# Designing a minibinder for a ubiquinol-cytochrome c chaperone domain protein

Target, a ubiquinol-cytochrome c chaperone domain-containing protein from Alphaproteobacteria: MLNRLFDRKPEKRRAEALYRDVVTAARAPHLYAGLGVPDTVEGRFEMIILHCALVVLTLKPVDSDPARGLSQALFDTMFDDFDAAMREMGVGDSGVGKKIRFMAQGFYGRAEALRDAIDSPDPGQLQAVLARNVFNAGPDDPRAPALALYVNSAVEALNGQGGQALLDGAAPDFPQS

Starting minibinder, 78 residues: DGFRFEGMSDEFQEEFKKYLEEFKELMKEFRKNPSEELLKKLDDFGERFYKFAKKYVDDEGFNHLVRFMFFYVFYFSP

The predicted pose of the binder on its target:
């Protein structure tokens, strides 16, 4: 049995607190009313994925076992939340062999695409990813530039805060508007 | 990188790392060209991995191994 990976109570409690802060930021009204994120189940999930990904990308440069453990626990907490929603969509035990396909379609097209776009020197890449993921639209969607500015501001704020501060219990410093 | 699953045999660790390398390559291909063909490859991978994993862990353990593979690709892939 995998004791270390399945019984990490201190990291789990910190990850649950961190996840609550992520969800609070992902529900901020300015994202929906101000930036046009669809206030649907899908749009709300997309904002949670986006904010979790930003936190993990901030933790990654710390390059320590606690940072890796917290990052993994945060994703586990997010997947627990998403598994409940996916169960309502008909994914059950008979779908165990297809679990990887469902996670690849849901997760890969969102978090990894965001990571790549944030790392890209081409600002159009982030706009295109956000247009596709958030608005289900082509790369020239008029809402994408403002959301990309929010994401860039969040990356800068989190980088200024630093991953060690997040490890030490600080709430992530997401832009308020 | 230097991960190990505490309490698991060396044989499990060696075989899991082979599955993880295959998973990394499948996700790299899926990232470039998400297609029905690659979804079928992911389904096939999932069945083979489940048959391997169930020799060592229950369904909750399988779930955590799958999440670990996705986390690993997100966190450690360039």
């Amino acid at each position: 049995m995998l004791n270390r990976l399945f019984d990490r109570k201190p990291e789990k409690r910190r990850a649950e607190a961190l996840y609550r802060d992520v969800v609070t930021a992902a529900r901020a009204p300015h994202l929906y009313a101000g930036l046009g994120v669809p206030d649907t189940v899908e749009g709300r999930f997309e904002m949670i994925i986006l904010h979790c990904a930003l936190v993990v990308l901030t933790l990654k440069p710390v390059d320590s076992d606690p940072a890796r453990g917290l990052s993994q626990a945060l994703f586990d907490t997010m997947f627990d939340d998403f598994d409940a929603a996916m169960r309502e969509m008909g994914v059950g035990d008979s779908g165990v062999g297809k679990k990887i396909r469902f996670m690849a379609q849901g997760f890969y097209g969102r978090a990894e695409a965001l990571r790549d776009a944030i790392d890209s020197p081409d600002p159009g890449q982030l706009q295109a990813v956000l247009a596709r993921n958030v608005f289900n639209a082509g790369p020239d969607d008029p809402r994408a530039p403002a959301l990309a500015l929010y994401v860039n501001s969040a990356v800068e704020a989190l980088n200024g805060q630093g991953g060690q501060a997040l490890l030490d219990g600080a709430a992530p410093d997401f832009p308020q508007s | 990188d230097g991960f190990r699953f505490e309490g698991m045999s060396d044989e499990f660790q060696e075989e899991f790392k082979k599955y993880l390398e295959e998973f990394k390559e499948l996700m790299k291909e899926f990232r470039k060209n998400p297609s029905e063909e690659l979804l079928k490859k992911l389904d096939d991978f999932g069945e083979r991995f489940y048959k391997f994993a169930k020799k060592y862990v229950d369904d909750e353990g399988f779930n955590h191994l799958v999440r670990f593979m996705f986390f690993y690709v997100f966190y450690f892939s360039p």

The site is mostly helical. The target offers nonpolar surface around Val56, Phe75, Ile100, Met103 and Tyr108, an acidic patch at Asp76, Asp80 and Asp83, and an N-terminal strand. The binder meets it with three helices and a strand.

All structures and binding effects here come from computation rather than experiment. Each mutant is built on, and compared with, the template, meaning the best design so far. Replacements are always in the binder, and target residues are marked as such.

## The helical face and its edges

Q: What does tryptophan in place of Val66 do?

A: It is predicted to be tolerated, with no clear gain, so the template stays. This helix 3 valine rests against target Ile100 and Met103. Tryptophan keeps both and reaches target Lys99, suggesting that there is room for bulk but little reward.

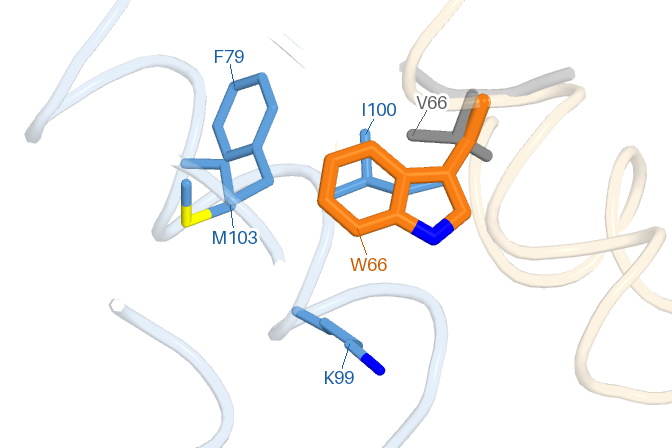
Tryptophan (orange) in place of Val66 (gray), with target Lys99, Ile100 and Met103 (blue). Each close-up shows one of several predicted models, with close polar atoms joined by dashes; a bond that most other predictions lack is treated as absent in the text.

Q: How about arginine in place of Glu47, leucine in place of Phe76 and alanine in place of Pro78?

A: Predicted affinity is lower, and the mutant is dropped. Phe76, at the end of helix 3, lies against target Arg68, which leucine only grazes. That may be the cost, since positions 47 and 78 hardly meet the target before or after.

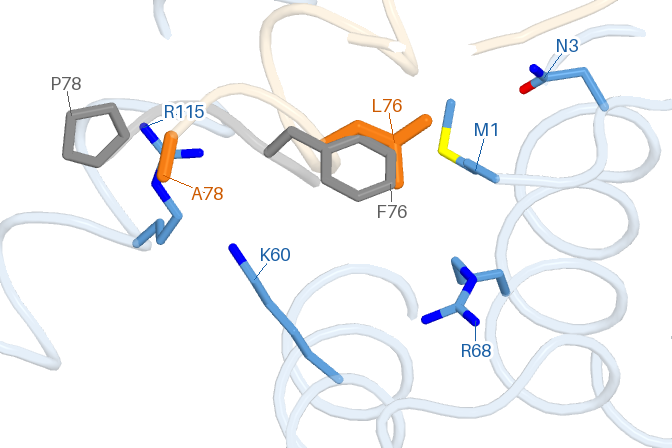
Leucine in place of Phe76 and alanine in place of Pro78, with target Lys60, Arg68 and Arg115.

Q: What follows from lysine in place of Arg31, glutamate in place of Asp43 and lysine in place of His64?

A: The combination is predicted to boost binding and becomes the template. On helix 3, His64 touched target Phe6, whereas lysine meets target Leu5 and forms a salt bridge with target Asp76. On helix 1, Lys31 leaves target Tyr108 but pairs with target Glu112 as well as Asp116. Glu43 preserves helix 2's bridge to target Arg101. Better charge pairing is a plausible cause, though no replacement is tested alone.

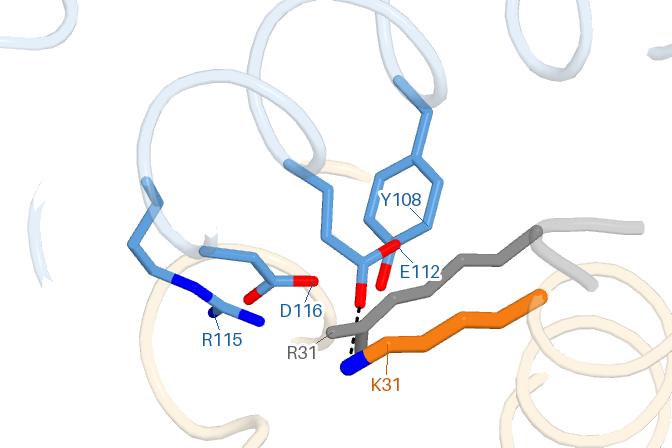
Lysine in place of Arg31, with target Tyr108, Glu112, Arg115 and Asp116.

Q: What about methionine in place of both Leu42 and Phe68, with phenylalanine in place of Tyr75?

A: This mutant is predicted to diminish binding sharply and is set aside. Position 42 shifts from target Ile100 to Ala104, position 68 shifts from target Gln72 to Leu5, and the ring at 75 loses target Ser71. Any of these could contribute.

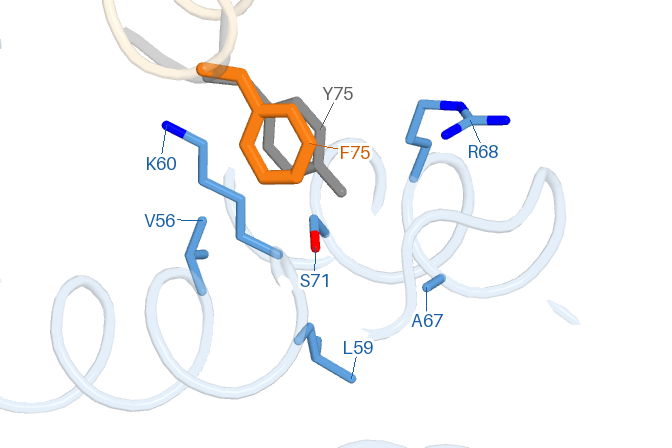
Phenylalanine in place of Tyr75, with target Val56, Lys60, Arg68 and Ser71.

Q: How does tyrosine in place of Phe30 fare?

A: Predicted affinity is about the same, and the template stays. The helix 1 phenylalanine sits against target Ala104, while tyrosine only brushes target Ala104 and Gln105. Close packing here seems to matter little.

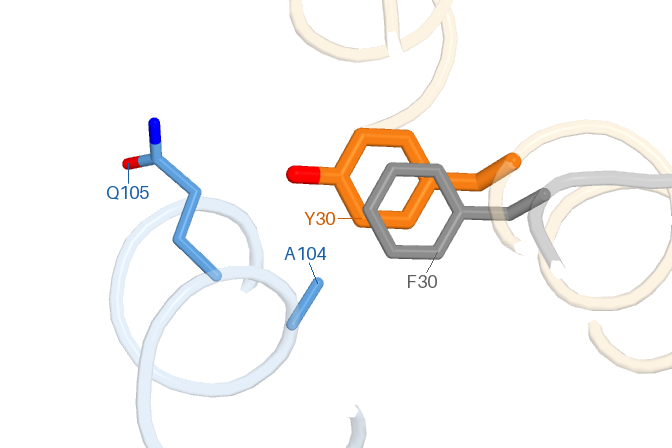
Tyrosine in place of Phe30, with target Ala104 and Gln105.

## The aromatic end of helix 3 and the neighboring helices

Q: What comes of isoleucine in place of Glu36 and glutamate in place of Tyr75?

A: The pair is computed to be unfavorable and is not kept. Isoleucine cannot make Glu36's salt bridge to target Arg101. Glu75 holds on to target Lys60 but gives up the ring's packing against target Val56, Arg68 and Ser71.

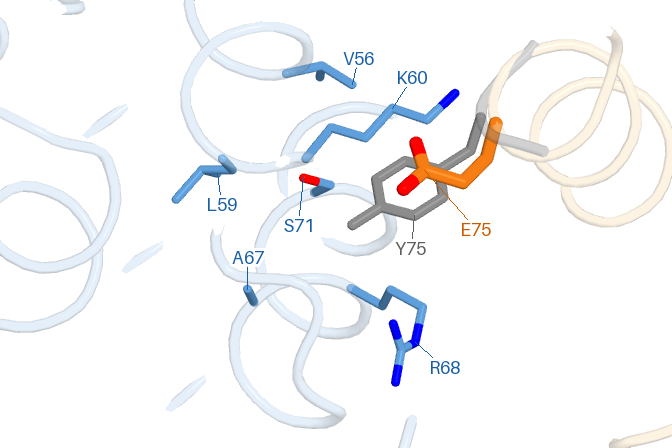
Glutamate in place of Tyr75, with target Val56, Lys60, Arg68 and Ser71.

Q: And histidine in place of Tyr75, by itself?

A: It is predicted to destabilize the complex, so tyrosine stays. Histidine retains the backbone hydrogen bond and packing with target Lys60, yet loses target Val56, Arg68 and Ser71. A smaller, more polar ring apparently cannot cover this surface.

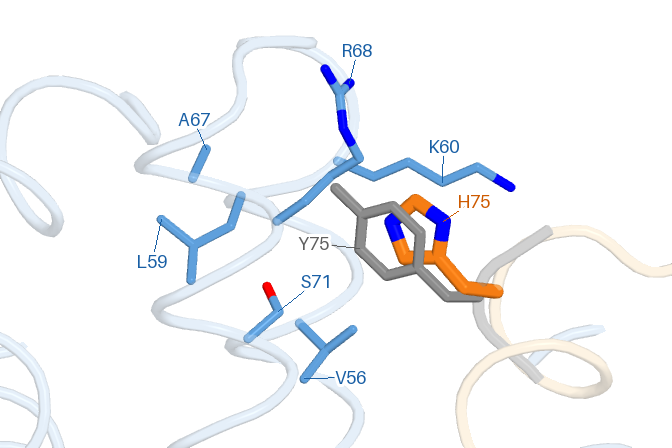
Histidine in place of Tyr75, with target Val56, Lys60, Arg68 and Ser71.

Q: What happens with phenylalanine in place of Leu39, aspartate in place of Glu47 and alanine in place of Phe74?

A: Predicted affinity is far lower, and the template stands. Phe74 nestles among target Ala53, Val56, Leu57, Phe75, Tyr108, Ala111, Glu112 and Arg115. Alanine keeps only the contact with target Tyr108 and a backbone hydrogen bond to target Arg115. Both helix 2 replacements preserve their contacts, so the emptied pocket is the likeliest cause.

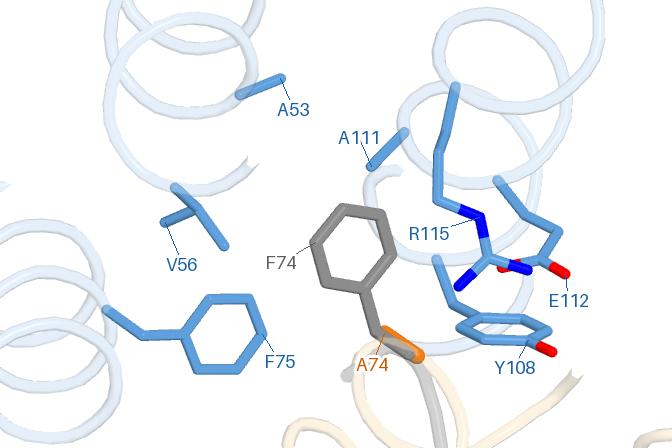
Alanine in place of Phe74, with target Ala53, Val56, Phe75, Tyr108 and Ala111.

Q: How about lysine in place of both Met27 and Glu36, with threonine in place of Phe62?

A: These are predicted to diminish binding and are discarded. Lys27 gains a salt bridge to target Glu112 but forfeits methionine's packing against target Ala104 and Tyr108. Lys36 loses the bridge to target Arg101, and Thr62 scarcely reaches target Val96, where phenylalanine rested. The new charge pair seemingly cannot repay those losses.

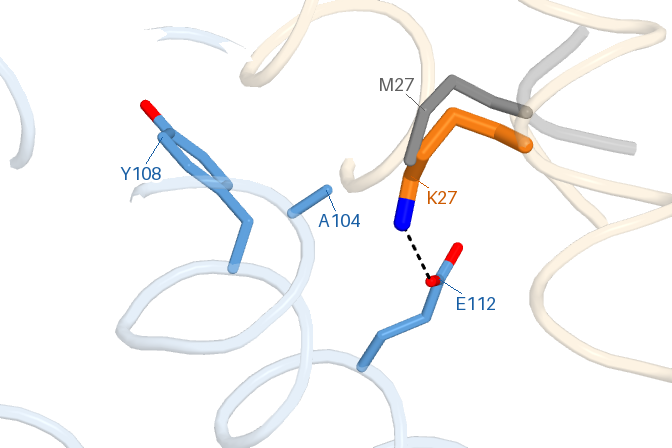
Lysine in place of Met27, with target Ala104, Tyr108 and Glu112.

Q: What do alanine in place of Leu65, tyrosine in place of Phe71 and phenylalanine in place of Tyr75 do?

A: They are predicted to be highly damaging, and none is kept. Both rings retain their partners, and Tyr71 adds a hydrogen bond to the backbone of target Arg68. However, positions 64 and 65 lose target Leu5, and Leu42 loses target Ile100. Lost packing may contribute, but the contacts do not fully explain so large a drop.

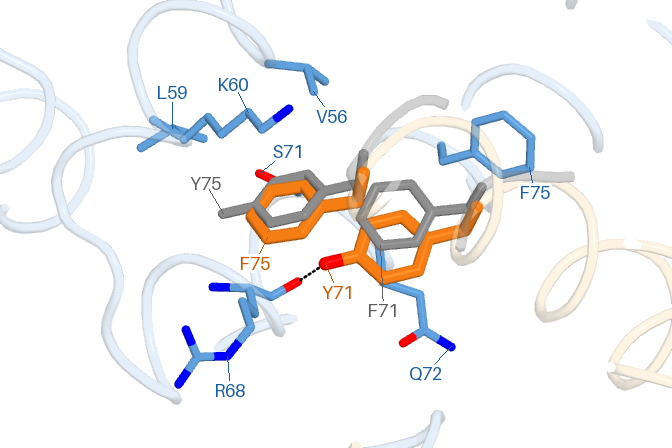
Phenylalanine in place of Tyr75 and tyrosine in place of Phe71, with target Val56, Arg68, Ser71 and Phe75.

## The central surface around target Ile100

Q: What is the effect of arginine in place of both Lys31 and Leu42?

A: It is computed to be strongly unfavorable, so the template stays. Arg31 keeps the bridge to target Glu112 but not Asp116. Arg42 leaves target Ile100 for Gln105, while binder Glu36 and Leu39 lose target Arg101 and binder Met27 loses target Ala104. A long, charged side chain at 42 may disturb this nonpolar region.

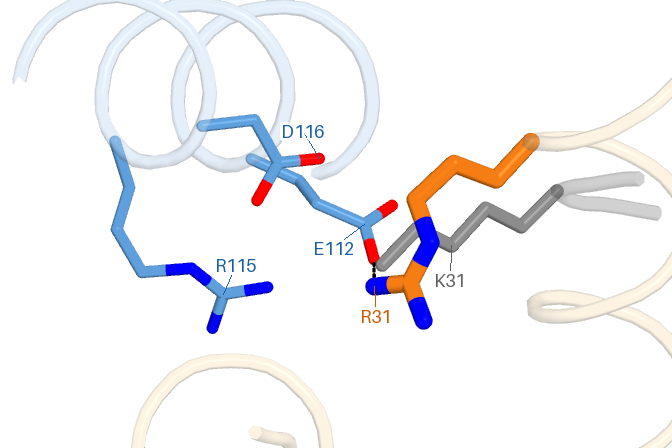
Arginine in place of Lys31, with target Glu112, Arg115 and Asp116.

Q: What about tyrosine in place of Leu39, with histidine in place of both Leu42 and Phe70?

A: This mutant is predicted to destabilize the complex greatly and is dropped. Tyr39 adds a hydrogen bond to target Gln105, but His42 has no lasting contact. His70 keeps target Met103 and Ala104 while losing Ile100 and Tyr108. Polar histidines probably suit this hydrophobic surface poorly.

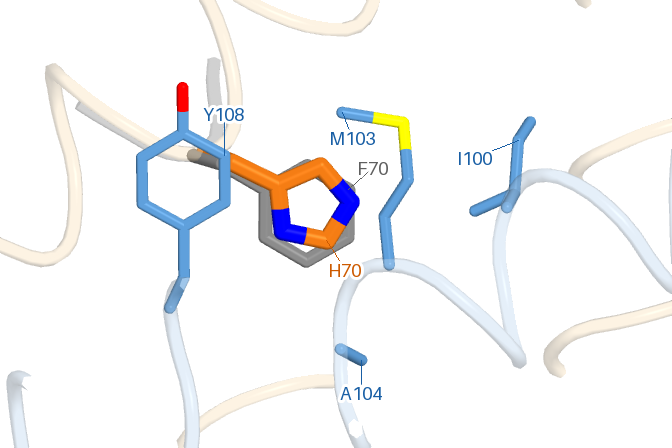
Histidine in place of Phe70, with target Ile100, Met103, Ala104 and Tyr108.

Q: How does threonine in place of both Glu60 and Val66 fare, with aspartate in place of Asn63?

A: These helix 3 replacements are predicted to be tolerated, without displacing the template. The threonines preserve the contacts with target Phe6, Ile100 and Met103, and Asp63 turns a hydrogen bond with target Lys99 into a salt bridge. Binder Leu42 loses target Ile100 here too, so that contact alone seems dispensable.

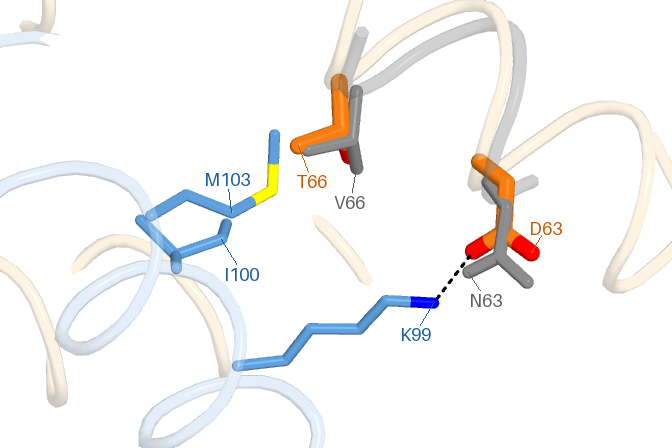
Threonine in place of Val66 and aspartate in place of Asn63, with target Lys99, Ile100 and Met103.

## The acidic patch and the nearby aromatic contacts

Q: What does histidine in place of Arg67 do?

A: It is predicted to be advantageous and joins the template. The helix 3 arginine forms salt bridges with target Asp76, Asp80 and Asp83 and touches Phe79. Histidine instead hydrogen-bonds to target Asp76 and Asp83 and fits against Asp76, Phe79 and Asp80. Binder Lys64 gains a bridge to target Asp80, and binder Phe70 reaches target Phe79. The compact ring may let its neighbors settle closer, outweighing the lost charge pairs.

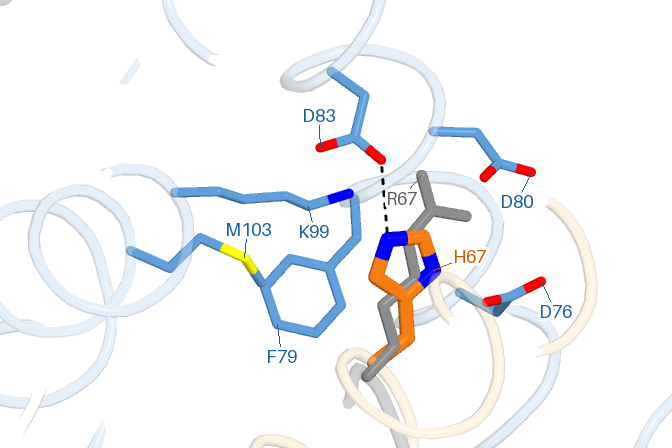
Histidine in place of Arg67, with target Asp76, Phe79, Asp80 and Asp83.

Q: What follows from alanine in place of Phe68 and aspartate in place of Tyr75?

A: Predicted affinity is lower, and neither is kept. Ala68 all but loses target Gln72, and Asp75 retains only the backbone hydrogen bond to target Lys60. Binder Phe74 also slips from target Ala53 and Leu57. This again suggests that position 75 needs a broad ring.

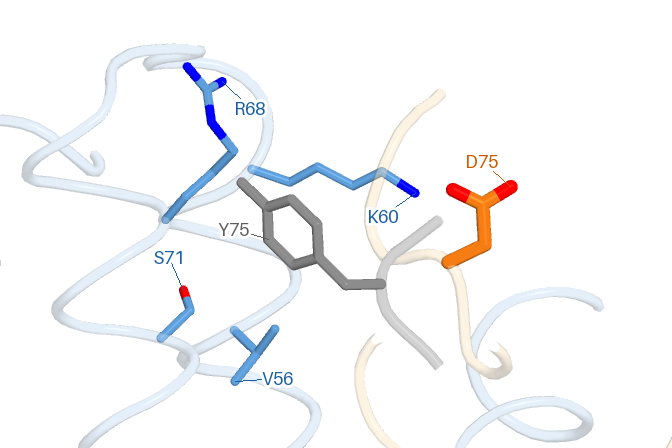
Aspartate in place of Tyr75, with target Val56, Lys60, Arg68 and Ser71.

Q: How about tryptophan in place of Phe71 and alanine in place of Val73?

A: The pair is predicted to stabilize the complex and is carried into the template. Tryptophan keeps target Ser71, Gln72 and Phe75, extends to target Arg68 and hydrogen-bonds to target Ser71. Ala73 still touches target Tyr108 and adds a backbone hydrogen bond to it. Binder Ser77 now hydrogen-bonds to target Glu112 and Arg115, although the tail's backbone bonds to that arginine disappear. The larger ring and smaller neighbor may both improve the fit, but their shares are unknown.

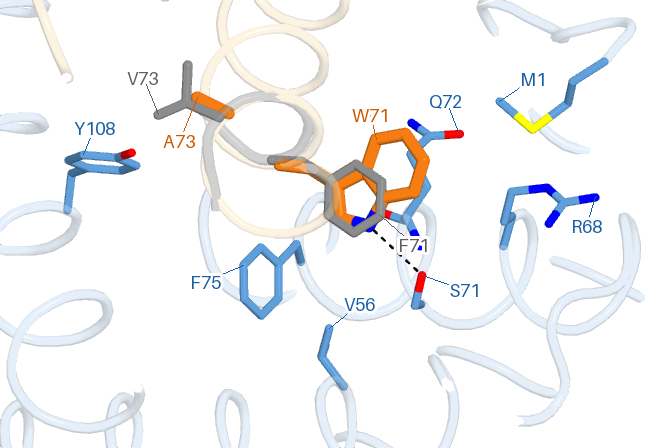
Tryptophan in place of Phe71 and alanine in place of Val73, with target Arg68, Ser71, Gln72, Phe75 and Tyr108.

Q: What comes of glutamate in place of His67 and methionine in place of Phe74?

A: They are predicted to diminish binding severely, and the template stands. Glu67 loses histidine's hydrogen bonds and puts negative charge beside target Asp76 and Asp80, while binder Lys64 loses its bridge to target Asp76. Met74 gains target Tyr108 but misses Val56, Leu57 and Glu112. Repulsion and a poorly filled pocket may both contribute.

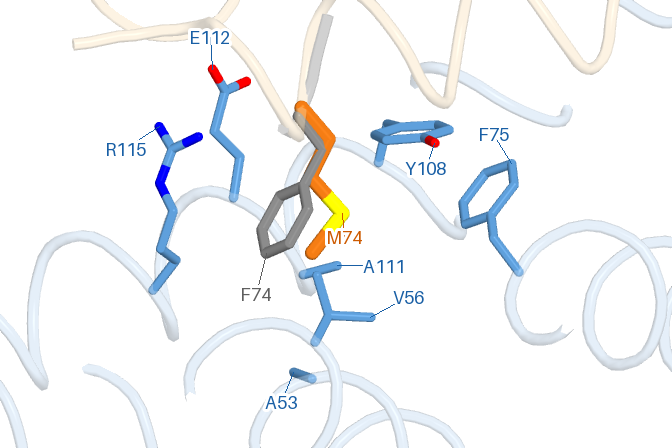
Methionine in place of Phe74, with target Val56, Phe75, Tyr108, Ala111 and Glu112.

## The whole interface

The best design has lysine in place of both Arg31 and His64, glutamate in place of Asp43, histidine in place of Arg67, tryptophan in place of Phe71 and alanine in place of Val73. Its predicted affinity is far higher than the starting design's, and its interface is modelled with confidence.

Final sequence: DGFRFEGMSDEFQEEFKKYLEEFKELMKEFKKNPSEELLKKLEDFGERFYKFAKKYVDDEGFNKLVHFMFWYAFYFSP

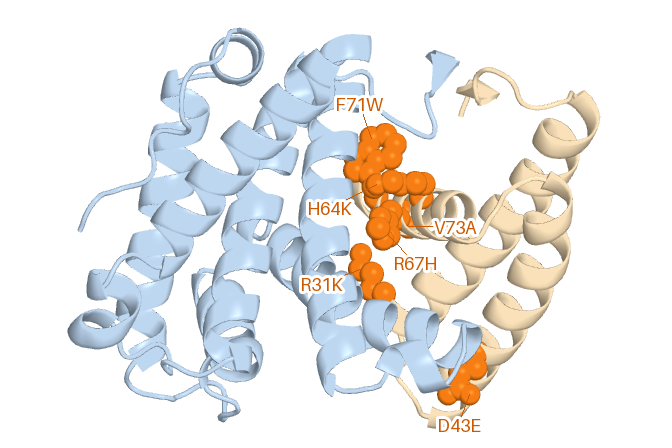
The final complex, with the target pale blue, the binder pale orange and side chains that differ from the start as orange spheres.

The predictions favor a binder anchored by large aromatic side chains on helix 3: phenylalanine at 70 and 74, tyrosine at 75, and tryptophan at 71 together with alanine at 73. Facing the target's acidic patch, they favor histidine at 67, supported by lysine at 64. The favored design also pairs Lys31 with target Glu112 and Asp116, sets Glu36 and Glu43 against target Arg101, and hydrogen-bonds its strand to the target's N-terminus. Binder positions 30, 60, 63 and 66 appear more forgiving.

The predictions argue against small polar or acidic side chains at 75. From combined replacements, they also suggest avoiding negative charge at 67, loss of the glutamate at 36 or the phenylalanines at 70 and 74, and changes to Leu42, where even methionine appears only in a mutant with far lower predicted affinity.